Researcher: The target is a DUF3806 domain-containing protein from Cellulomonas: MTAHTLAPRPEVAPLNAAELVFVAQHRELVAGLCGGSVTPEALGSLYDRVLVTWAASPAADRADAEQLVRAFGIALGDLVVALSPGTGWASSTDEAGTELALTHPGVDVLVYPLGVVARRWSAGETGWLAGYPDEIARGLAELAAAGS

The starting minibinder is: MLSEEEILRRKRAIQKRFPDISLPENPEYAAQRAASRAERLGSGLYSSLADAEADPPGYRGAVRWLLETIVEGSR

Structure prediction before any mutation:
């Protein structure tokens, strides 16, 4: 009797047209709210304020959290790309589904920024986002170096 | 000179310090991704232009809320 496991590797592809439009819409929303320039500090401050205000709002008056999470996830990923030369957006598909991801040119890794925000938003976490792009950029660099 | 197995062990050790970086070479990758997805509000992307356009009320509602509550309400 032989047990087989499915190959765990995701299929990584360039963004298609719908994904490019999706990213562009959310990027513009955040840029506008940050006064045109998105920095880690500005994004972190906005995220904290939005989460606290959203959580304090009556459920009937709240925006759909998923749209807010998407916007912050895309902005977060853009900051990581800015700090990690050669990283970029891609579509990642595996048995768990399809999701926007960041790839790295020197090592076979993926970062899922929308999922990162979704988890921390759901947990009510504030104060983390401003430092996160630097943290991930360091992790990516360490992983790339470990393979050389 | 390092073997592929030793390189993977080093990468896994680093990943424990940076758990948001997914490592497809890790035997635990599929389980880690499934667990992460189960904790998220949503995991999908629009897979076509029609899917992206099918959510304009949700997007516009979020824009309206942000403008009314965060921008204008912060005066």
């Amino acid at each position: 009797m032989t047990a087989h496991t499915l190959a765990p590797r995701p299929e990584v592809a360039p963004l298609n047209a719908a994904e490019l439009v999706f990213v562009a819409q959310h990027r513009e929303l955040v840029a506008g709210l940050c006064g045109g320039s998105v920095t880690p500090e500005a994004l972190g401050s906005l995220y904290d304020r939005v989460l606290v205000t959203w959580a304090a709002s009556p459920a009937a008056d709240r925006a759909d959290a998923e749209q807010l999470v998407r916007a912050f996830g895309i902005a977060l990923g853009d900051l990581v790309v800015a700090l990690s030369p050669g990283t970029g957006w891609a579509s990642s598909t595996d048995e768990a589904g399809t999701e926007l991801a960041l790839t790295h040119p020197g090592v076979d890794v993926l970062v899922y920024p929308l999922g990162v925000v979704a988890r921390r938003w759901s947990a009510g976490e504030t104060g983390w986002l401003a430092g996160y792009p630097d943290e991930i950029a360091r992790g990516l660099a360490e992983l790339a170096a470990a393979g050389s | 000179m390092l073997s592929e197995e030793e390189i993977l062990r080093r990468k896994r050790a680093i990943q424990k310090r940076f758990p948001d970086i997914s490592l497809p070479e890790n035997p635990e990758y599929a389980a880690q991704r499934a667990a992460s997805r189960a904790e998220r509000l949503g995991s999908g992307l629009y897979s076509s232009l029609a899917d992206a356009e099918a959510d304009p009320p949700g997007y516009r509602g979020a824009v309206r809320w942000l403008l009314e509550t965060i921008v204008e309400g912060s005066r």

Modeller: All structures and binding changes here come from computation, not measurement.

Researcher: What does isoleucine do in place of the binder's Tyr29, which lies against the target's Pro10 and hydrogen-bonds to its Tyr112?

Modeller: The mutant is predicted to bind more weakly. Isoleucine makes no lasting contact from this spot in helix 2, and the binder shifts, probably for want of tyrosine's ring and hydroxyl. The starting design remains our template.

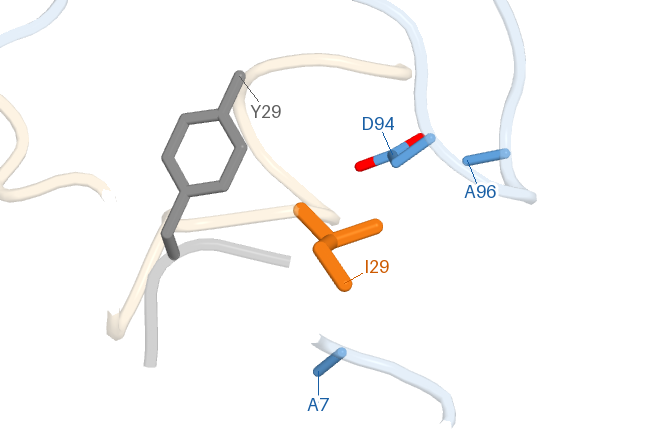
Isoleucine (orange) in place of Tyr29 (gray), with the old binder overlaid on the new pose and target Ala7, Asp94 and Ala96 in blue. Throughout, dashed lines are the polar contacts of just the one model drawn; the text goes by what most predictions agree on, which may be fewer bonds.

Researcher: And valine in place of Leu45, a binder loop residue resting on the target's Glu99?

Modeller: Predicted binding is essentially unchanged, so leucine stays. Valine only grazes target Phe22 and Leu100, suggesting that leucine's contact contributes little in this template.

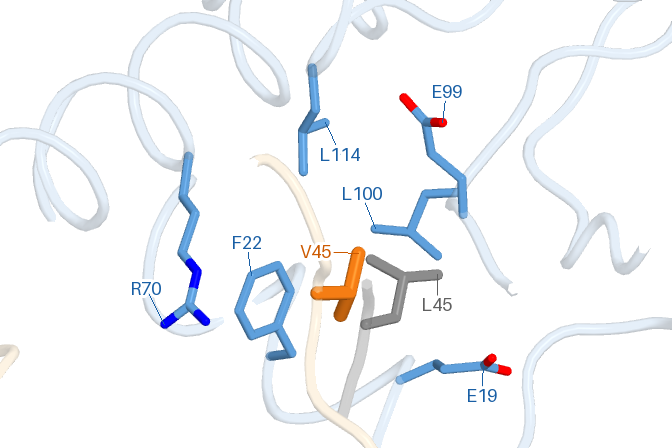
Valine in place of Leu45, with target Phe22, Glu99 and Leu100.

Researcher: The binder's loop residue Leu23 brushes target Asp108 and Val109. What about methionine in its place?

Modeller: It is predicted to bind more weakly. Methionine makes the same faint contacts, but binder Pro24 and Tyr29 leave target Pro10, and Tyr29 loses its hydrogen bond. Leucine may help position these neighbours.

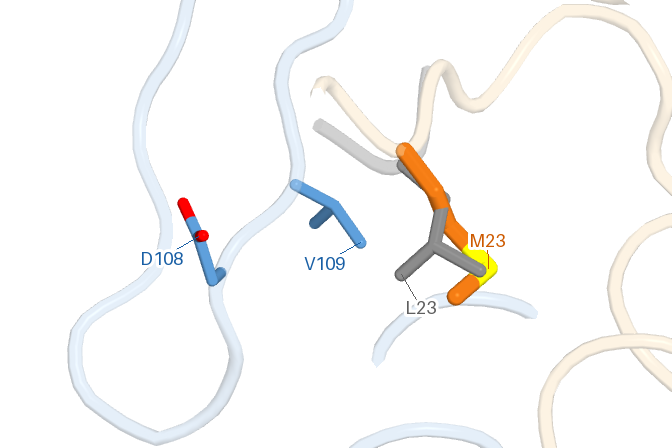
Methionine in place of Leu23, beside target Asp108 and Val109.

Researcher: What about tryptophan in place of the binder's Tyr29, the partner of target Pro10 and Tyr112?

Modeller: This mutant is predicted to bind more weakly. Tryptophan finds no stable partner, so an aromatic ring alone seems insufficient. Tyrosine's particular shape and hydroxyl probably matter.

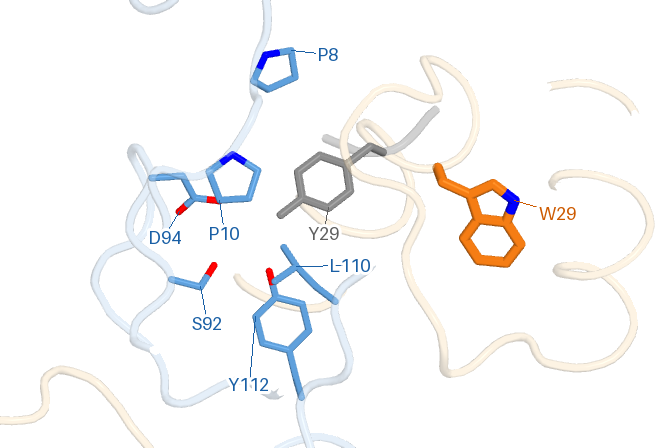
Tryptophan in place of Tyr29, with target Pro8, Pro10 and Tyr112.

Researcher: Glu53, in the binder's helix 3, has no consistent target contact. What happens with methionine in its place?

Modeller: The mutant is predicted to bind far more tightly and becomes the template. Methionine settles against Ala18, Glu19 and Phe22 on a target helix, while binder Leu45 gains target Trp121 and Ser122. A flexible, nonpolar side chain probably suits a patch where Glu19 would repel an acid.

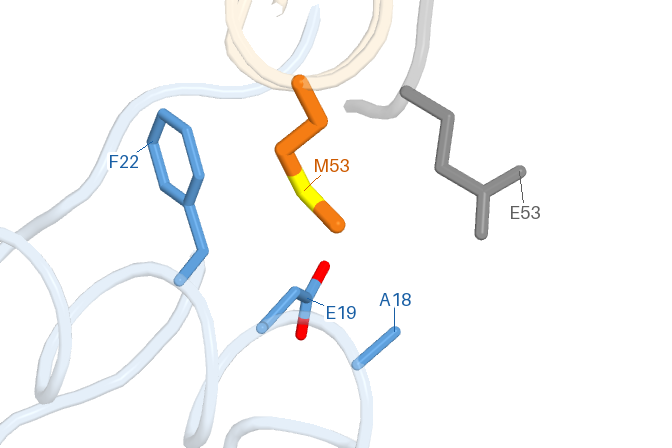
Methionine in place of Glu53, with the old binder overlaid on the new pose beside target Ala18, Glu19 and Phe22.

Researcher: And proline in place of Ile14, which presses against target Glu142 and Leu143 from the binder's helix 1?

Modeller: That is predicted to bind far more weakly, and no reliable bound arrangement emerges. Proline lacks the backbone hydrogen-bond donor a helix uses, so it may distort this one.

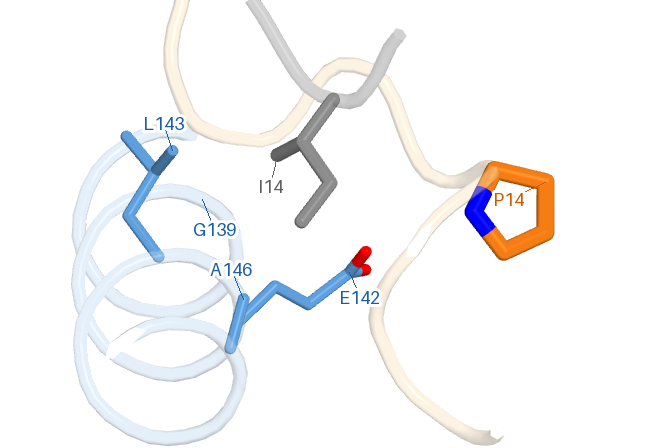
Proline in place of Ile14, overlaid on the template's pose near target Glu142 and Leu143.

Researcher: What about methionine in place of Gly58, in the binder's helix 4, just within reach of target Gln67?

Modeller: The prediction is that it binds more weakly. Methionine meets Gln67 through packing and a backbone hydrogen bond, but binder Asp55 loses its own bond to Gln67, and binder Arg33 releases target Glu99 and Tyr112. The losses apparently outweigh the gains.

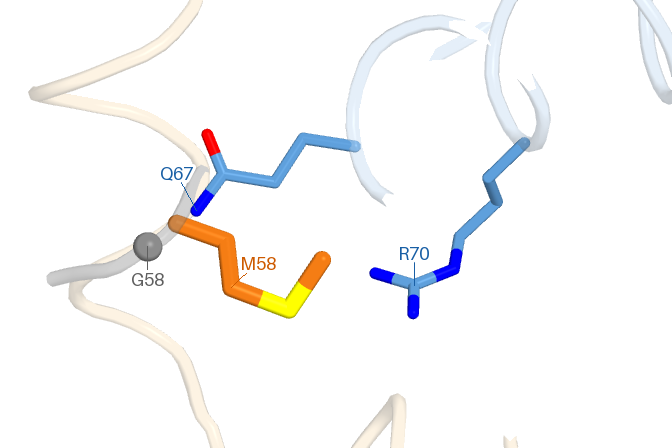
Methionine in place of Gly58, with target Gln67 and Arg70.

Researcher: Next door, the binder's Tyr59 lies across target Gln25, His26 and Leu29. How does lysine fare in its place?

Modeller: It is predicted to bind more weakly. Lysine holds none of those contacts, presumably because a slender, charged chain cannot cover that helix face as a ring does.

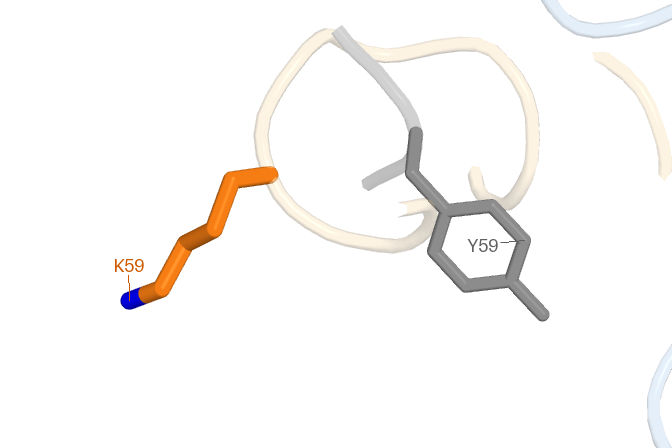
Lysine in place of Tyr59, with the old binder overlaid on the new pose and no target residue near enough to draw.

Researcher: And isoleucine in place of Arg33? From binder helix 2, that arginine forms salt bridges with target Asp94 and Glu99 and leans on Tyr112.

Modeller: With isoleucine, the design is predicted to bind more weakly. The position loses its contacts, and binder Asp20 loses its salt bridge to target Arg120. The acidic patch likely calls for a long, positive side chain.

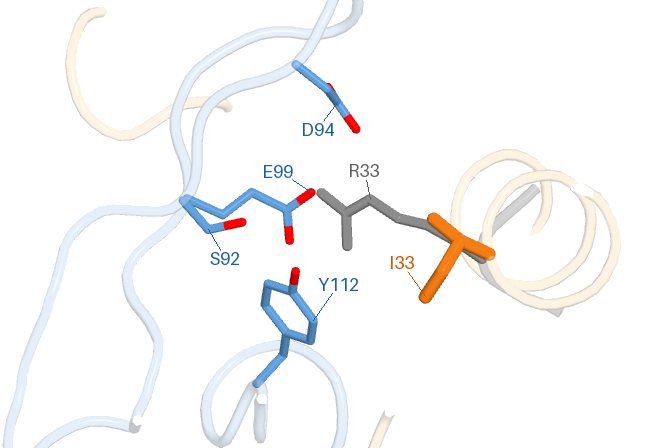
Isoleucine in place of Arg33, with target Asp94, Glu99 and Tyr112.

Researcher: What does glycine do in place of Pro27, a binder loop residue that skims target Leu6?

Modeller: This mutant is predicted to bind much more weakly. Glycine has no persistent contact, but losing so light a touch hardly explains the drop. Proline may stiffen the loop leading into helix 2.

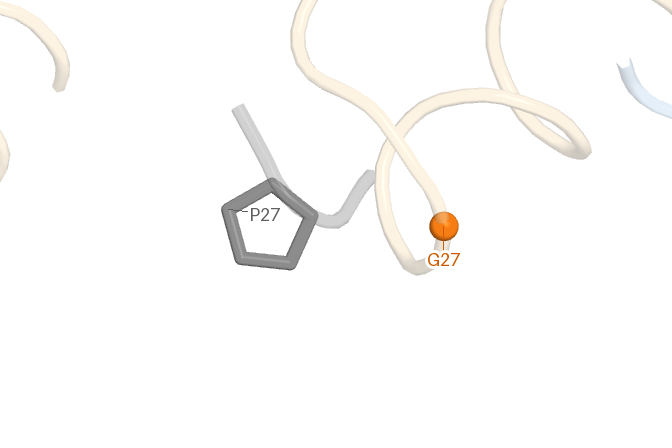
Glycine in place of Pro27, with the old binder overlaid on the new pose and no target residue within drawing range.

Researcher: And serine in place of the binder's Glu25, in the same loop, lightly touching target Arg9 and Asp108?

Modeller: It is predicted to bind more tightly, so Ser25 joins Met53 in the template. Serine's own contacts remain faint, but binder Lys11 gains a hydrogen bond to target Val107, and binder Leu23 reaches target Leu143. Removing a negative charge near Asp108 may let the loop settle.

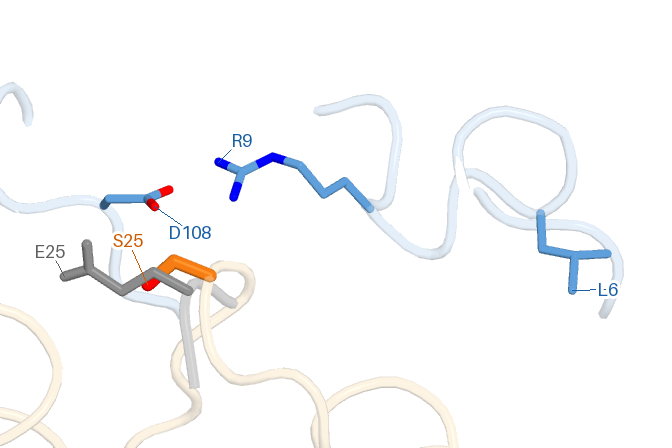
Serine in place of Glu25, with target Leu6, Arg9 and Asp108.

Researcher: What about serine in place of Ala62, which sits against target Gln67 from binder helix 4?

Modeller: The mutant is predicted to bind far more weakly. Serine still touches Gln67, and binder Tyr59 and Trp65 even gain hydrogen bonds, so the contacts don't explain it. Burying a hydroxyl here may be costly.

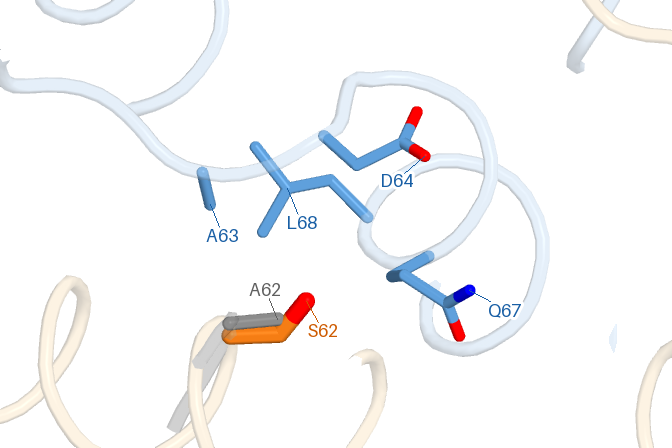
Serine in place of Ala62, near target Gln67 and Leu68.

Researcher: In binder helix 1, Lys11 hydrogen-bonds to the target's Val107 backbone and rests on its Leu143. What about glutamate in its place?

Modeller: Reversing the charge is predicted to make it bind more weakly. Glutamate cannot donate that bond and scarcely reaches Leu143. Binder Ser25 gains hydrogen bonds, but binder Tyr29 loses both its partners, which probably adds to the cost.

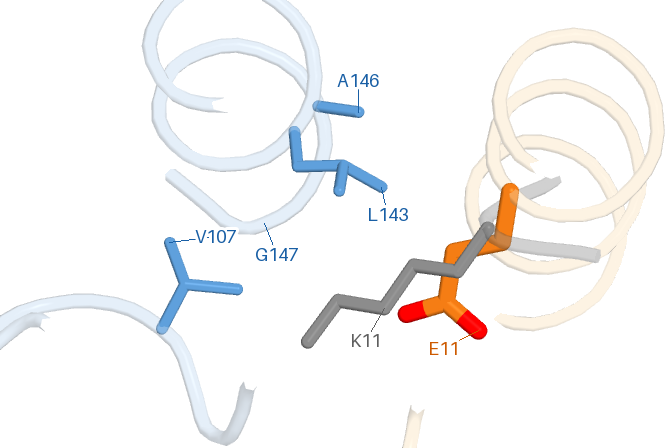
Glutamate in place of Lys11, with target Val107 and Leu143.

Researcher: And tyrosine in place of Arg37, in binder helix 2? The arginine now forms salt bridges with target Asp94 and Glu99 and touches Ala96.

Modeller: That mutant is predicted to bind far more weakly. It has no dependable docked position, so its contacts are unknown. Losing the charge while adding a bulky ring is a plausible cause.

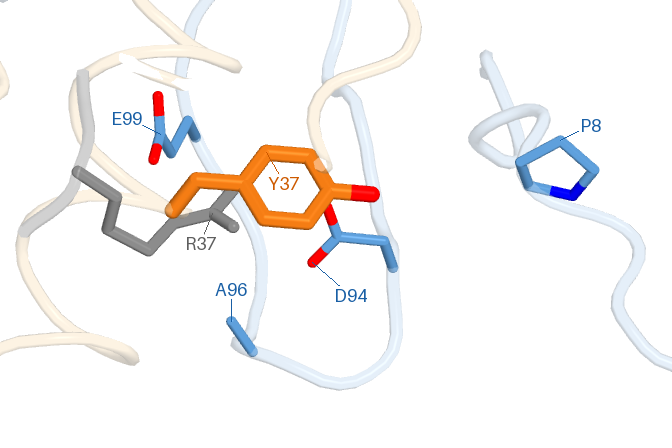
Tyrosine in place of Arg37, overlaid on the template's pose near target Asp94, Ala96 and Glu99.

Researcher: What does leucine do in place of the binder's Met53, which covers target Ala18, Glu19 and Phe22?

Modeller: It is predicted to bind more weakly. Leucine keeps Ala18 and Phe22 but trades Glu19 for target Val21. Both side chains are nonpolar, so methionine's unbranched shape probably fits better.

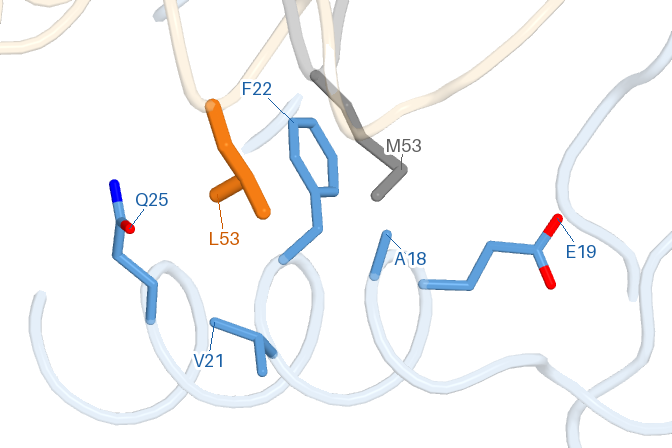
Leucine in place of Met53, with target Ala18, Glu19, Val21 and Phe22.

Researcher: And histidine in place of the binder's Arg37, with its links to target Asp94, Glu99 and Ala96?

Modeller: The histidine mutant is predicted to bind more weakly. It retains Ala96 but neither salt bridge, although binder Arg33 picks up Asp94. Shorter and mostly neutral, histidine seems unable to span the two acids.

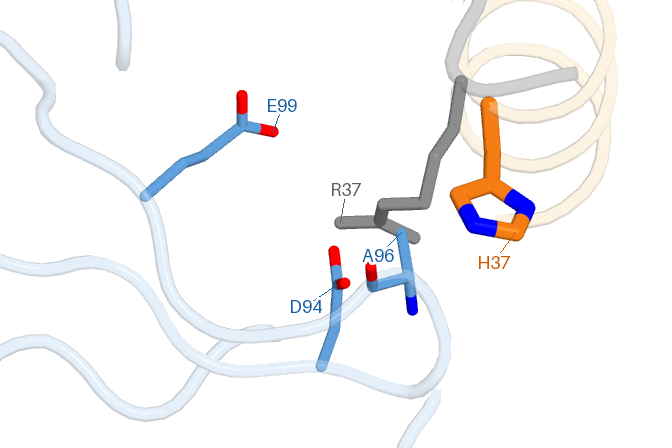
Histidine in place of Arg37, with target Asp94, Ala96 and Glu99.

Researcher: Which design comes out best overall?

Modeller: The template with two substitutions, methionine in place of Glu53 and serine in place of Glu25. It is predicted to bind far more tightly than the starting design: MLSEEEILRRKRAIQKRFPDISLPSNPEYAAQRAASRAERLGSGLYSSLADAMADPPGYRGAVRWLLETIVEGSR

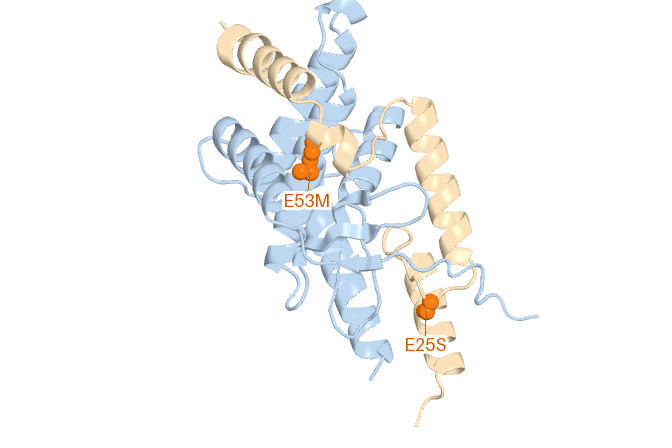
The final complex, with the target pale blue, the binder pale orange and the substituted Ser25 and Met53 side chains as orange spheres.

Researcher: What does this target want from a binder?

Modeller: The predictions favor nonpolar packing on its helices and matched charges nearby. Binder Ile14, Phe18 and Ile21 gather on the helix bearing target Leu143, while binder Trp65, Leu66 and Ile70 cover the region around target Val50. Binder Asp20 pairs with target Arg119 and Arg120. Of these, only Ile14 is substituted here, so the others' roles rest on modelled contacts alone.

On the binder, the mutants point to flexible methionine at 53, tyrosines at 29 and 59 for ring packing and, at 29, a hydrogen bond. They favor arginines at 33 and 37 facing target Asp94 and Glu99, lysine as a donor at 11, and small, neutral serine at 25.

They disfavor acids at binder positions 11, 25 and 53, proline at 14, methionine at 58 and serine at 62. They also favor keeping the binder's Leu23 and Pro27, which make little direct contact but may hold their loop in shape.